# Fitting a minibinder to a DeoR/GlpR family regulator

The starting design is a 63-residue minibinder that lays a short strand alongside a strand of its target, while two helices cover the neighboring surface. The target is a DeoR/GlpR family DNA-binding transcription regulator from Corynebacterium, possibly just one domain of it. All structures and binding effects here come from computer prediction, not laboratory measurement.

Target sequence: MAAEAARLVEPGSCVLVDSGTTPTAVARNLAGMDITALAMSLYAGAALAKTPGSDVIIPGGTVNSDDLAVYGAEAVETVLSMRFDLAIVGICACTPSVGLMSPNLTEATIKRAYFQAARRVIVVTTPEKFTRMSAHRVATFDQVDTVITTTDLSQDLAQDVVDAGANLTMVPVEGA

Starting binder: NERNFRIFGLSPEEFLEIAKKRLEKAEEDAEDGSEESEERLEEAEDLYEVAEDLMEQYQEENQ

The two are predicted to dock like this:
Amino acid sequence: MAAEAARLVEPGSCVLVDSGTTPTAVARNLAGMDITALAMSLYAGAALAKTPGSDVIIPGGTVNSDDLAVYGAEAVETVLSMRFDLAIVGICACTPSVGLMSPNLTEATIKRAYFQAARRVIVVTTPEKFTRMSAHRVATFDQVDTVITTTDLSQDLAQDVVDAGANLTMVPVEGA
Amino acid sequence: NERNFRIFGLSPEEFLEIAKKRLEKAEEDAEDGSEESEERLEEAEDLYEVAEDLMEQYQEENQ
């Protein structure tokens, strides 16, 4: 998943990299590329900054002690003050009929800002997320340019994602 | 200086302290031996390395 998402990033572009383990893996695959990146977690920022080549920014705001993600009004303001060619976004709950969801308003607010600030949004997530419900709507799949997941997503769910308006890329499960 | 890395809202000292705590936790978890904990250890090592580099740069600038 991470390598496939990284192939969508063009040199010279402005990119948002979301918090979470999957977007952090994408950040590792982007390391050394000539990009401007806003990283929404300390982990994603470090993955990019370890190798010279990128302009890497971590916004101000509240650093969550569990995942080291940056949230809050200052982080939202920074996202909305920039224009991104691409946003690489993780999600923990989605269904084709409802779209992307978050468990709390703080996370939903920042993710909604990603969709406002980016020309294209790429969602990178695992198949088990596609049947989960959560309280706060973030976006519908027709607002998503491409969903990247693994080939163990059921055929019915895969069709439903495409029918909901997103491009779908499925990559082999690694180690299988 | 070819590394263009900026953190707003944390001092280099605060960033390093966070990174140290995450590395210690990841090292403890990796003793219980899972492939997932090894991936978390690599992330924590990267975080710590970057935090150390930022701290060294800050000290060289007489701050």
């Amino acid at each position: 998943m991470a390598a496939e998402a990284a192939r969508l990033v063009e040199p010279g572009s402005c990119v948002l990299v979301d918090s979470g383990t999957t977007p952090t893996a994408v950040a590792r695959n982007l390391a050394g590329m000539d990009i401007t990146a806003l990283a929404m977690s300390l982990y994603a920022g470090a993955a990019l900054a370890k190798t010279p080549g990128s302009d890497v920014i971590i916004p101000g705001g509240t650093v969550n002690s569990d995942d080291l993600a940056v949230y809050g009004a200052e982080a939202v303001e920074t996202v909305l003050s920039m224009r991104f060619d691409l946003a690489i976004v993780g999600i923990c709950a989605c269904t084709p009929s409802v779209g992307l969801m978050s468990p709390n308003l703080t996370e939903a607010t920042i993710k909604r800002a990603y969709f406002q600030a980016a020309r294209r949004v790429i969602v990178v997530t695992t198949p088990e997320k596609f049947t989960r419900m959560s309280a706060h709507r973030v976006a519908t799949f027709d607002q998503v340019d491409t969903v990247i997941t693994t080939t163990d997503l059921s055929q019915d769910l895969a069709q439903d994602v495409v029918d909901a308006g997103a491009n779908l890329t499925m990559v082999p499960v690694e180690g299988a | 200086n070819e590394r263009n890395f900026r953190i707003f809202g944390l001092s280099p000292e605060e960033f390093l302290e966070i990174a140290k705590k995450r590395l210690e936790k990841a090292e403890e978890d990796a003793e219980d031996g899972s492939e997932e904990s090894e991936e978390r250890l690599e992330e924590a090592e990267d975080l710590y390395e970057v935090a150390e580099d930022l701290m060294e740069q800050y000290q060289e600038e007489n701050q």

The binder's Asn4, Arg6 and Phe8 make backbone hydrogen bonds to target Val56 and Ile58. Its helices meet target Leu42, Tyr43, Ala46 and Leu68, with salt bridges to target Arg28 and Lys50. Mutations always refer to the binder, and each variant is compared with the parent sequence, the best design so far.

## The strand edge and the helix faces

The first variant is Asn4Arg+Leu10Met+Ile18Trp+Glu49Ala. Asn4 pairs with target Val56, Leu10 and Ile18 touch target Leu42, and Glu49 grazes target Lys50. If tested, it should come out far behind the parent sequence. No reliable pose emerges, though tryptophan may be too bulky for position 18.

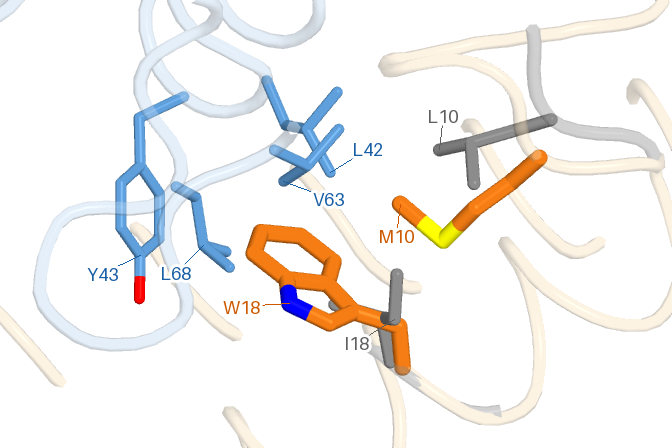
Ile18Trp and Leu10Met on the parent's pose near target Leu42 and Leu68, with old side chains gray, new ones orange and target residues blue. These views use one predicted model apiece and draw its polar contacts as dashes; the description keeps to bonds found in a majority of the models.

In Phe8Leu+Arg40Leu+Asp46Asn+Glu49Met, Phe8 starts against target Ile57, Arg40 grazes target Thr21, and Asp46 forms a salt bridge with target Lys50. The predicted influence on binding is neutral. Leu8 keeps the strand pairing, and Asn46 trades the salt bridge for a hydrogen bond to target Ala46's backbone, perhaps an even exchange.

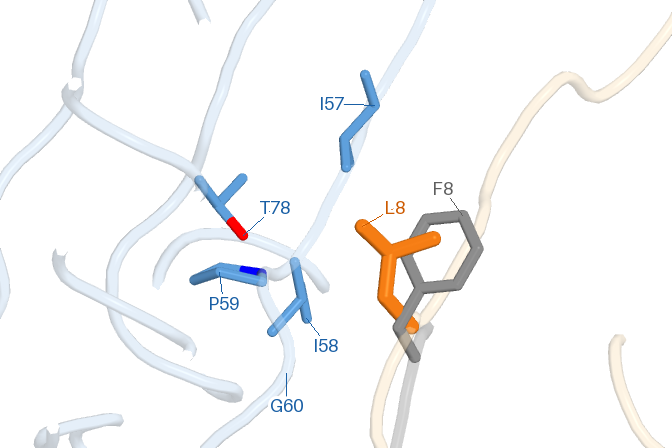
Phe8Leu beside target Ile57 and Pro59.

Asn1Ser+Phe8Tyr+Arg22Glu+Glu43Ile changes the free tip, the Ile57 contact, Arg22's hydrogen bonds to target Ser65 and Asp66, and Glu43's salt bridge to target Arg28. The binder likely ranks alongside the parent sequence. Glu22 hydrogen-bonds to target Tyr43 and binder Asp46 picks up target Arg28, which may offset the losses.

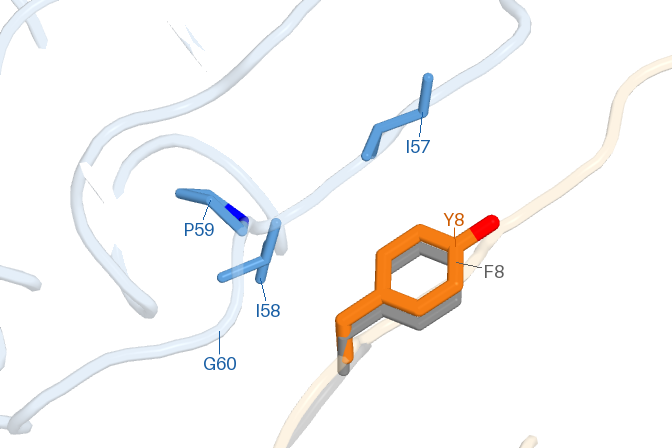
Phe8Tyr beside target Ile57 and Ile58.

Arg6Pro+Phe8Ala+Leu10Glu+Leu47Met alters two strand-pairing residues and two leucines touching target Leu42. The variant shows much poorer predicted binding and cannot be placed confidently. Proline lacks a backbone NH, so it probably disrupts pairing at position 6, while Glu10 would bring charge to a hydrophobic patch.

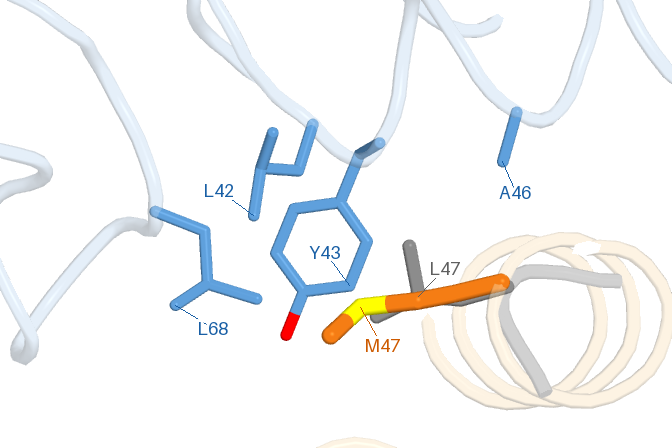
Leu47Met near target Leu42, Tyr43 and Ala46.

Leu10Tyr+Glu43Leu+Leu47Ala+Glu49Arg replaces those same leucines, plus the glutamates near target Arg28 and Lys50. It should fall far behind the parent sequence. Its pose is uncertain, but alanine plausibly leaves a gap where Leu47 covered target Leu42, Tyr43 and Ala46.

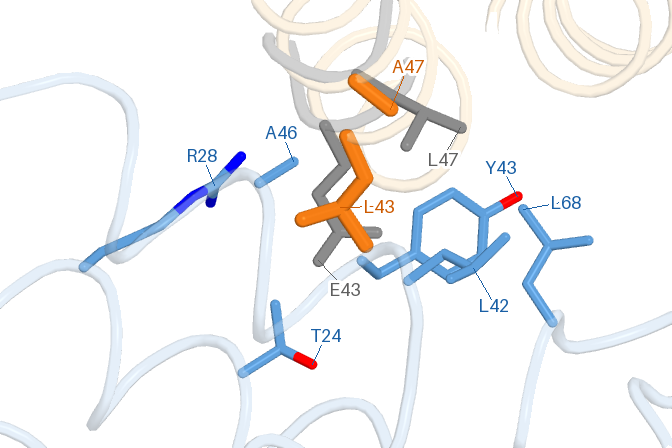
Glu43Leu and Leu47Ala near target Arg28, Leu42 and Tyr43.

## Around target Ala49 and Leu68

In Arg3Ile+Phe5Tyr+Phe15Tyr+Val50Phe, Arg3 starts without a steady partner, Phe5 and Val50 share target Ala49, and Phe15 touches target Leu42. These mutations are predicted to strongly disfavor binding. No dependable pose results; buried hydroxyls or crowding at position 50 could be responsible.

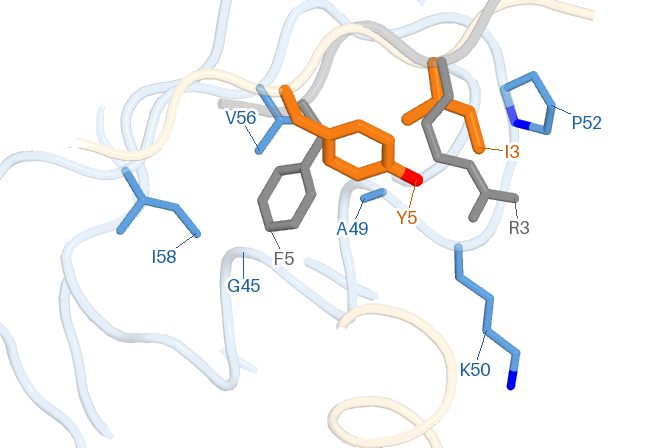
Phe5Tyr and Arg3Ile near target Ala49, Val56 and Ile58.

Phe5Val+Gly9Asn+Arg22Trp+Leu47Tyr changes residues touching target Ile58, Gly60 (faintly), Leu68 and Tyr43, respectively. The binder likely ranks far below the parent sequence, with no convincing placement. Valine may underfill its site while the new aromatics overfill theirs.

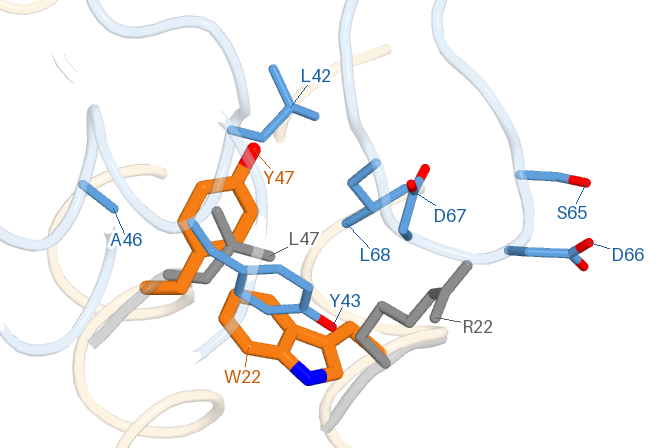
Arg22Trp and Leu47Tyr on the parent's pose near target Tyr43 and Leu68.

Glu2Ile+Phe8Ile+Arg22Tyr+Asp46Tyr replaces the unengaged Glu2 and the partners of target Ile57, Asp66 and Lys50. Predicted binding is much poorer. Without a trustworthy pose the cause is unclear, though two added rings may crowd the helix faces.

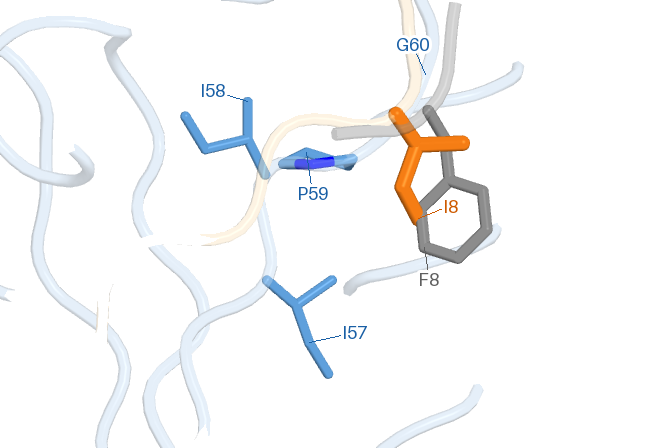
Phe8Ile on the parent's pose beside target Ile57 and Ile58.

Arg3Ile+Phe5Met+Leu10Ile+Arg22Ala revisits the free Arg3, Phe5 on target Ala49, Val56 and Ile58, Leu10 on target Leu42, and Arg22 at the target's Asp66 loop. It should come out ahead of the parent sequence. Ile3 now packs against target Ala49 and Met5 adds target Gly45, while Ile10 and Ala22 make only light contact. Flexible methionine may fit this hydrophobic surface better than a ring. All four mutations carry forward.

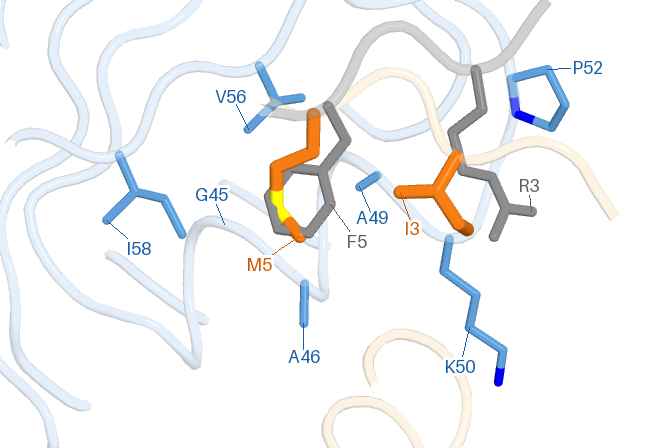
Phe5Met and Arg3Ile near target Gly45, Ala49 and Val56.

## Along target Asp55 to Gly60

In Arg6Leu+Phe8Tyr+Ala22Ser+Val50Ile, Arg6 and Phe8 begin paired with the target strand, Ala22 grazes target Tyr43, and Val50 touches target Ala46 and Lys50. The combination is predicted to disfavor binding. Pairing survives, Ser22 hydrogen-bonds to target Tyr43 and Ile50 reaches target Ala49, so the contacts do not explain the decline.

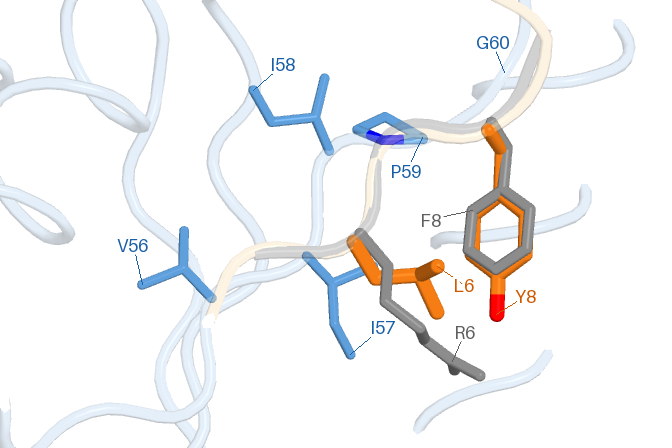
Phe8Tyr and Arg6Leu along target Val56 to Gly60.

Asn1Gly+Asn4Lys+Ile7Val+Phe15Leu changes the free tip, Asn4's bonds to target Ser54 and Val56, Ile7 on target Ile58, and Phe15 on target Leu42. The binder likely ranks above the parent sequence. Gly1 brushes target Pro52, Lys4 keeps only the Val56 bond, and Val7 and Leu15 retain their partners. The contacts offer no clear reason, although smaller side chains may settle more easily. This becomes the parent sequence.

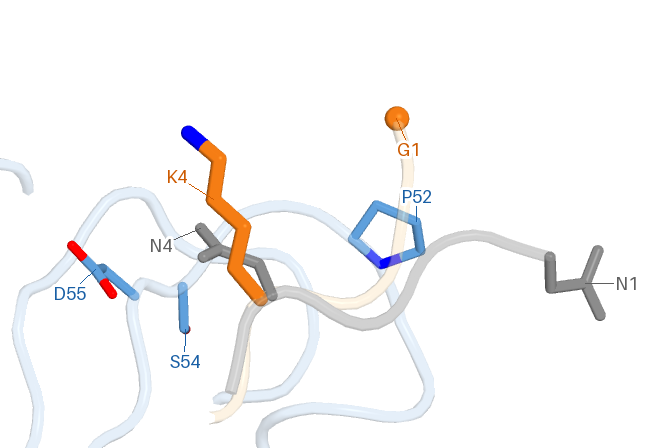
Asn4Lys and Asn1Gly near target Pro52, Ser54 and Asp55.

Arg6Ile+Phe8Leu+Leu15Tyr+Asp46Trp alters two strand-pairing residues and the partners of target Leu42 and Lys50. The variant shows much poorer predicted binding. Tyr15 adds target Ile58 and Trp46 packs against target Ala46, but the Lys50 salt bridge and the backbone bonds at positions 6 and 8 disappear. The larger rings may pry the strands apart.

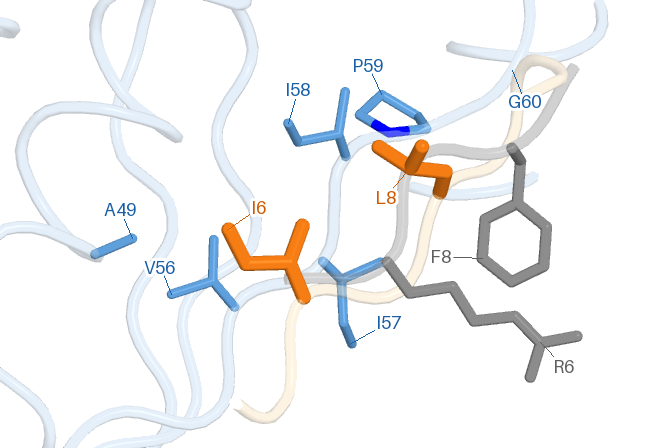
Phe8Leu and Arg6Ile along target Val56 to Gly60.

Ile3Gln+Lys4Tyr+Arg6Phe+Val7Trp replaces the contacts with target Ala49 and Ile58 at positions 3 and 7, and the pairing residues between them. It should land far behind the parent sequence. Trp7 reaches target Leu42, but positions 4, 6 and 8 lose their backbone bonds, suggesting that so much bulk displaces the strand.

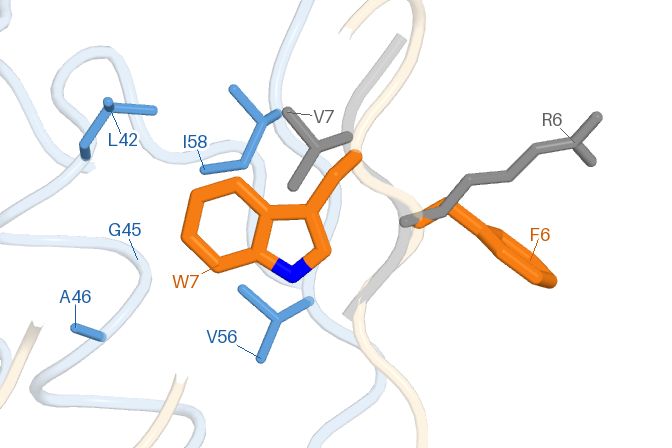
Arg6Phe and Val7Trp near target Leu42, Val56 and Ile58.

In Arg6Ile+Phe8Pro+Ser34Thr+Glu39Thr, Arg6 and Phe8 again start paired, Ser34 has no steady contact, and Glu39 touches target Thr21. These mutations are predicted to favor binding. Ile6 keeps its pairing, while Pro8 gives up a backbone bond and nestles against target Ile58, Pro59 and Gly60. Binder Lys4 gains a salt bridge to target Asp55, and Ile3 meets target Pro52. Strand-friendly isoleucine and rigid proline may steady this segment. All four carry forward.

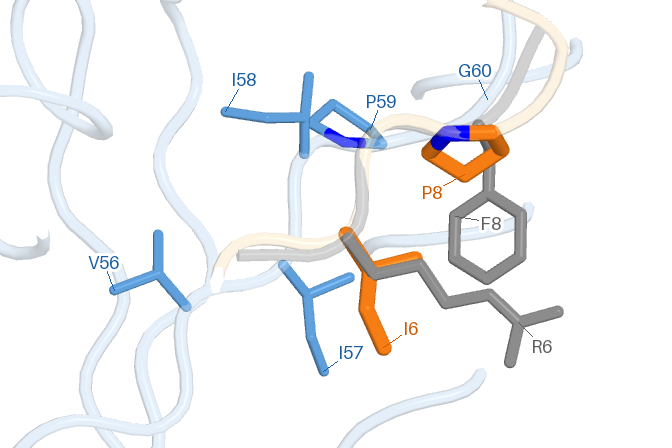
Phe8Pro and Arg6Ile beside target Ile58, Pro59 and Gly60.

## Target Tyr43 and the charged rim

Ala22Gly+Arg40Trp+Ala44Leu+Leu47Arg surrounds target Tyr43, which Arg40 and Leu47 pack against and both alanines graze. The binder likely ranks far below the parent sequence, and no credible pose is found. Arg47 would bury a charge, and Gly22 may weaken its helix.

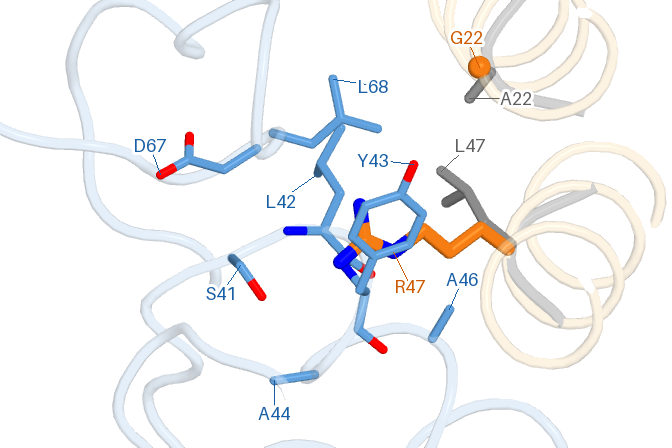
Leu47Arg and Ala22Gly on the parent's pose near target Leu42, Tyr43 and Leu68.

Lys4Arg+Ile6Lys+Pro8Glu+Glu42Met changes the partners of target Asp55, Val56 and Pro59, plus a faint contact with target Arg28. Predicted binding is essentially unchanged. Arg4 preserves the salt bridge, Lys6 stays paired, Glu8 restores the backbone bond to target Ile58, and Met42 packs against target Arg28. Intact pairing probably accommodates the new side chains. The parent sequence stays.

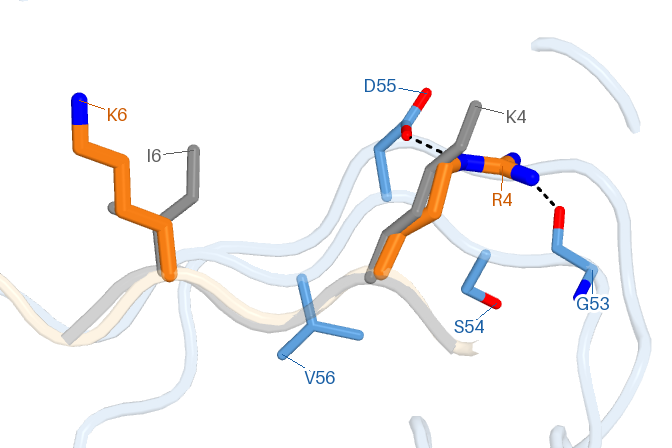
Lys4Arg and Ile6Lys along target Gly53 to Val56.

Lys4Tyr+Ile6Leu+Ala22Arg+Arg40Lys alters the Asp55 salt bridge, the central strand pairing and two contacts with target Tyr43. It should come out far behind the parent sequence. Leu6 stays paired and Arg22 regains its original bonds, but Lys40 leaves target Tyr43. Tyr4 loses both the salt bridge and the backbone bond to target Val56, plausibly loosening the strand.

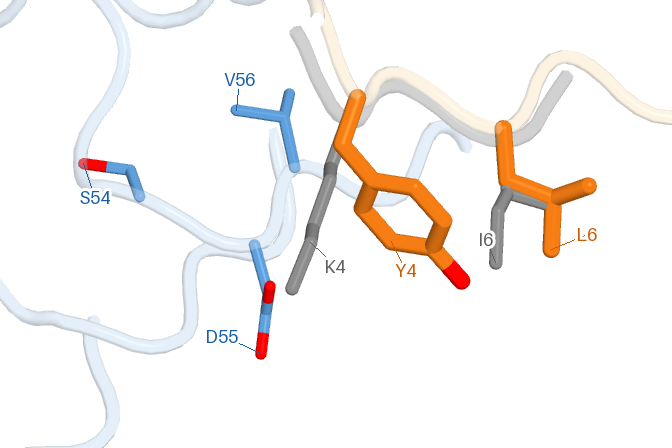
Lys4Tyr and Ile6Leu along target Ser54 to Val56.

## What this target wants

The best design is the one completed by Arg6Ile+Phe8Pro+Ser34Thr+Glu39Thr. It is predicted to bind far better than the start, with a confidently modelled interface.

Final binder: GEIKMIVPGISPEELLEIAKKALEKAEEDAEDGTEESETRLEEAEDLYEVAEDLMEQYQEENQ

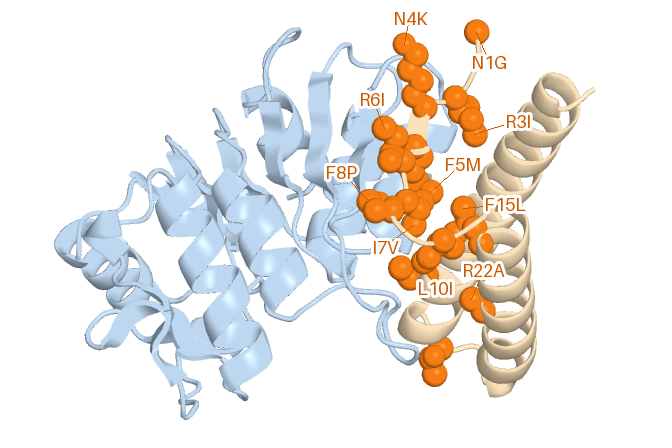
The final complex, with the target pale blue, the binder pale orange and side chains that differ from the start as orange spheres.

Because mutations came in groups, individual preferences remain inferences. The predictions favor backbone pairing from binder positions 4 and 6 to target Val56 and Ile58, with lysine or arginine at 4 facing target Asp55. Position 6 accepts isoleucine, lysine or arginine, and proline suits position 8 but is not required.

They also favor moderately sized hydrophobic side chains: binder Ile3, Met5 and Val7 along the strand, and Leu15, Ile18, Leu47 and Val50 over target Leu42, Tyr43, Ala46, Ala49 and Leu68. At the rim, binder Arg40 and Glu43 rest against target Tyr43, while Asp46 bridges target Arg28 and Lys50, though asparagine is tolerated there.

The predictions argue against proline at binder position 6, tyrosine at 4 or 15, and large aromatics at 22 or 46. Every variant that replaces Leu47 also fares much worse, so that leucine is best kept.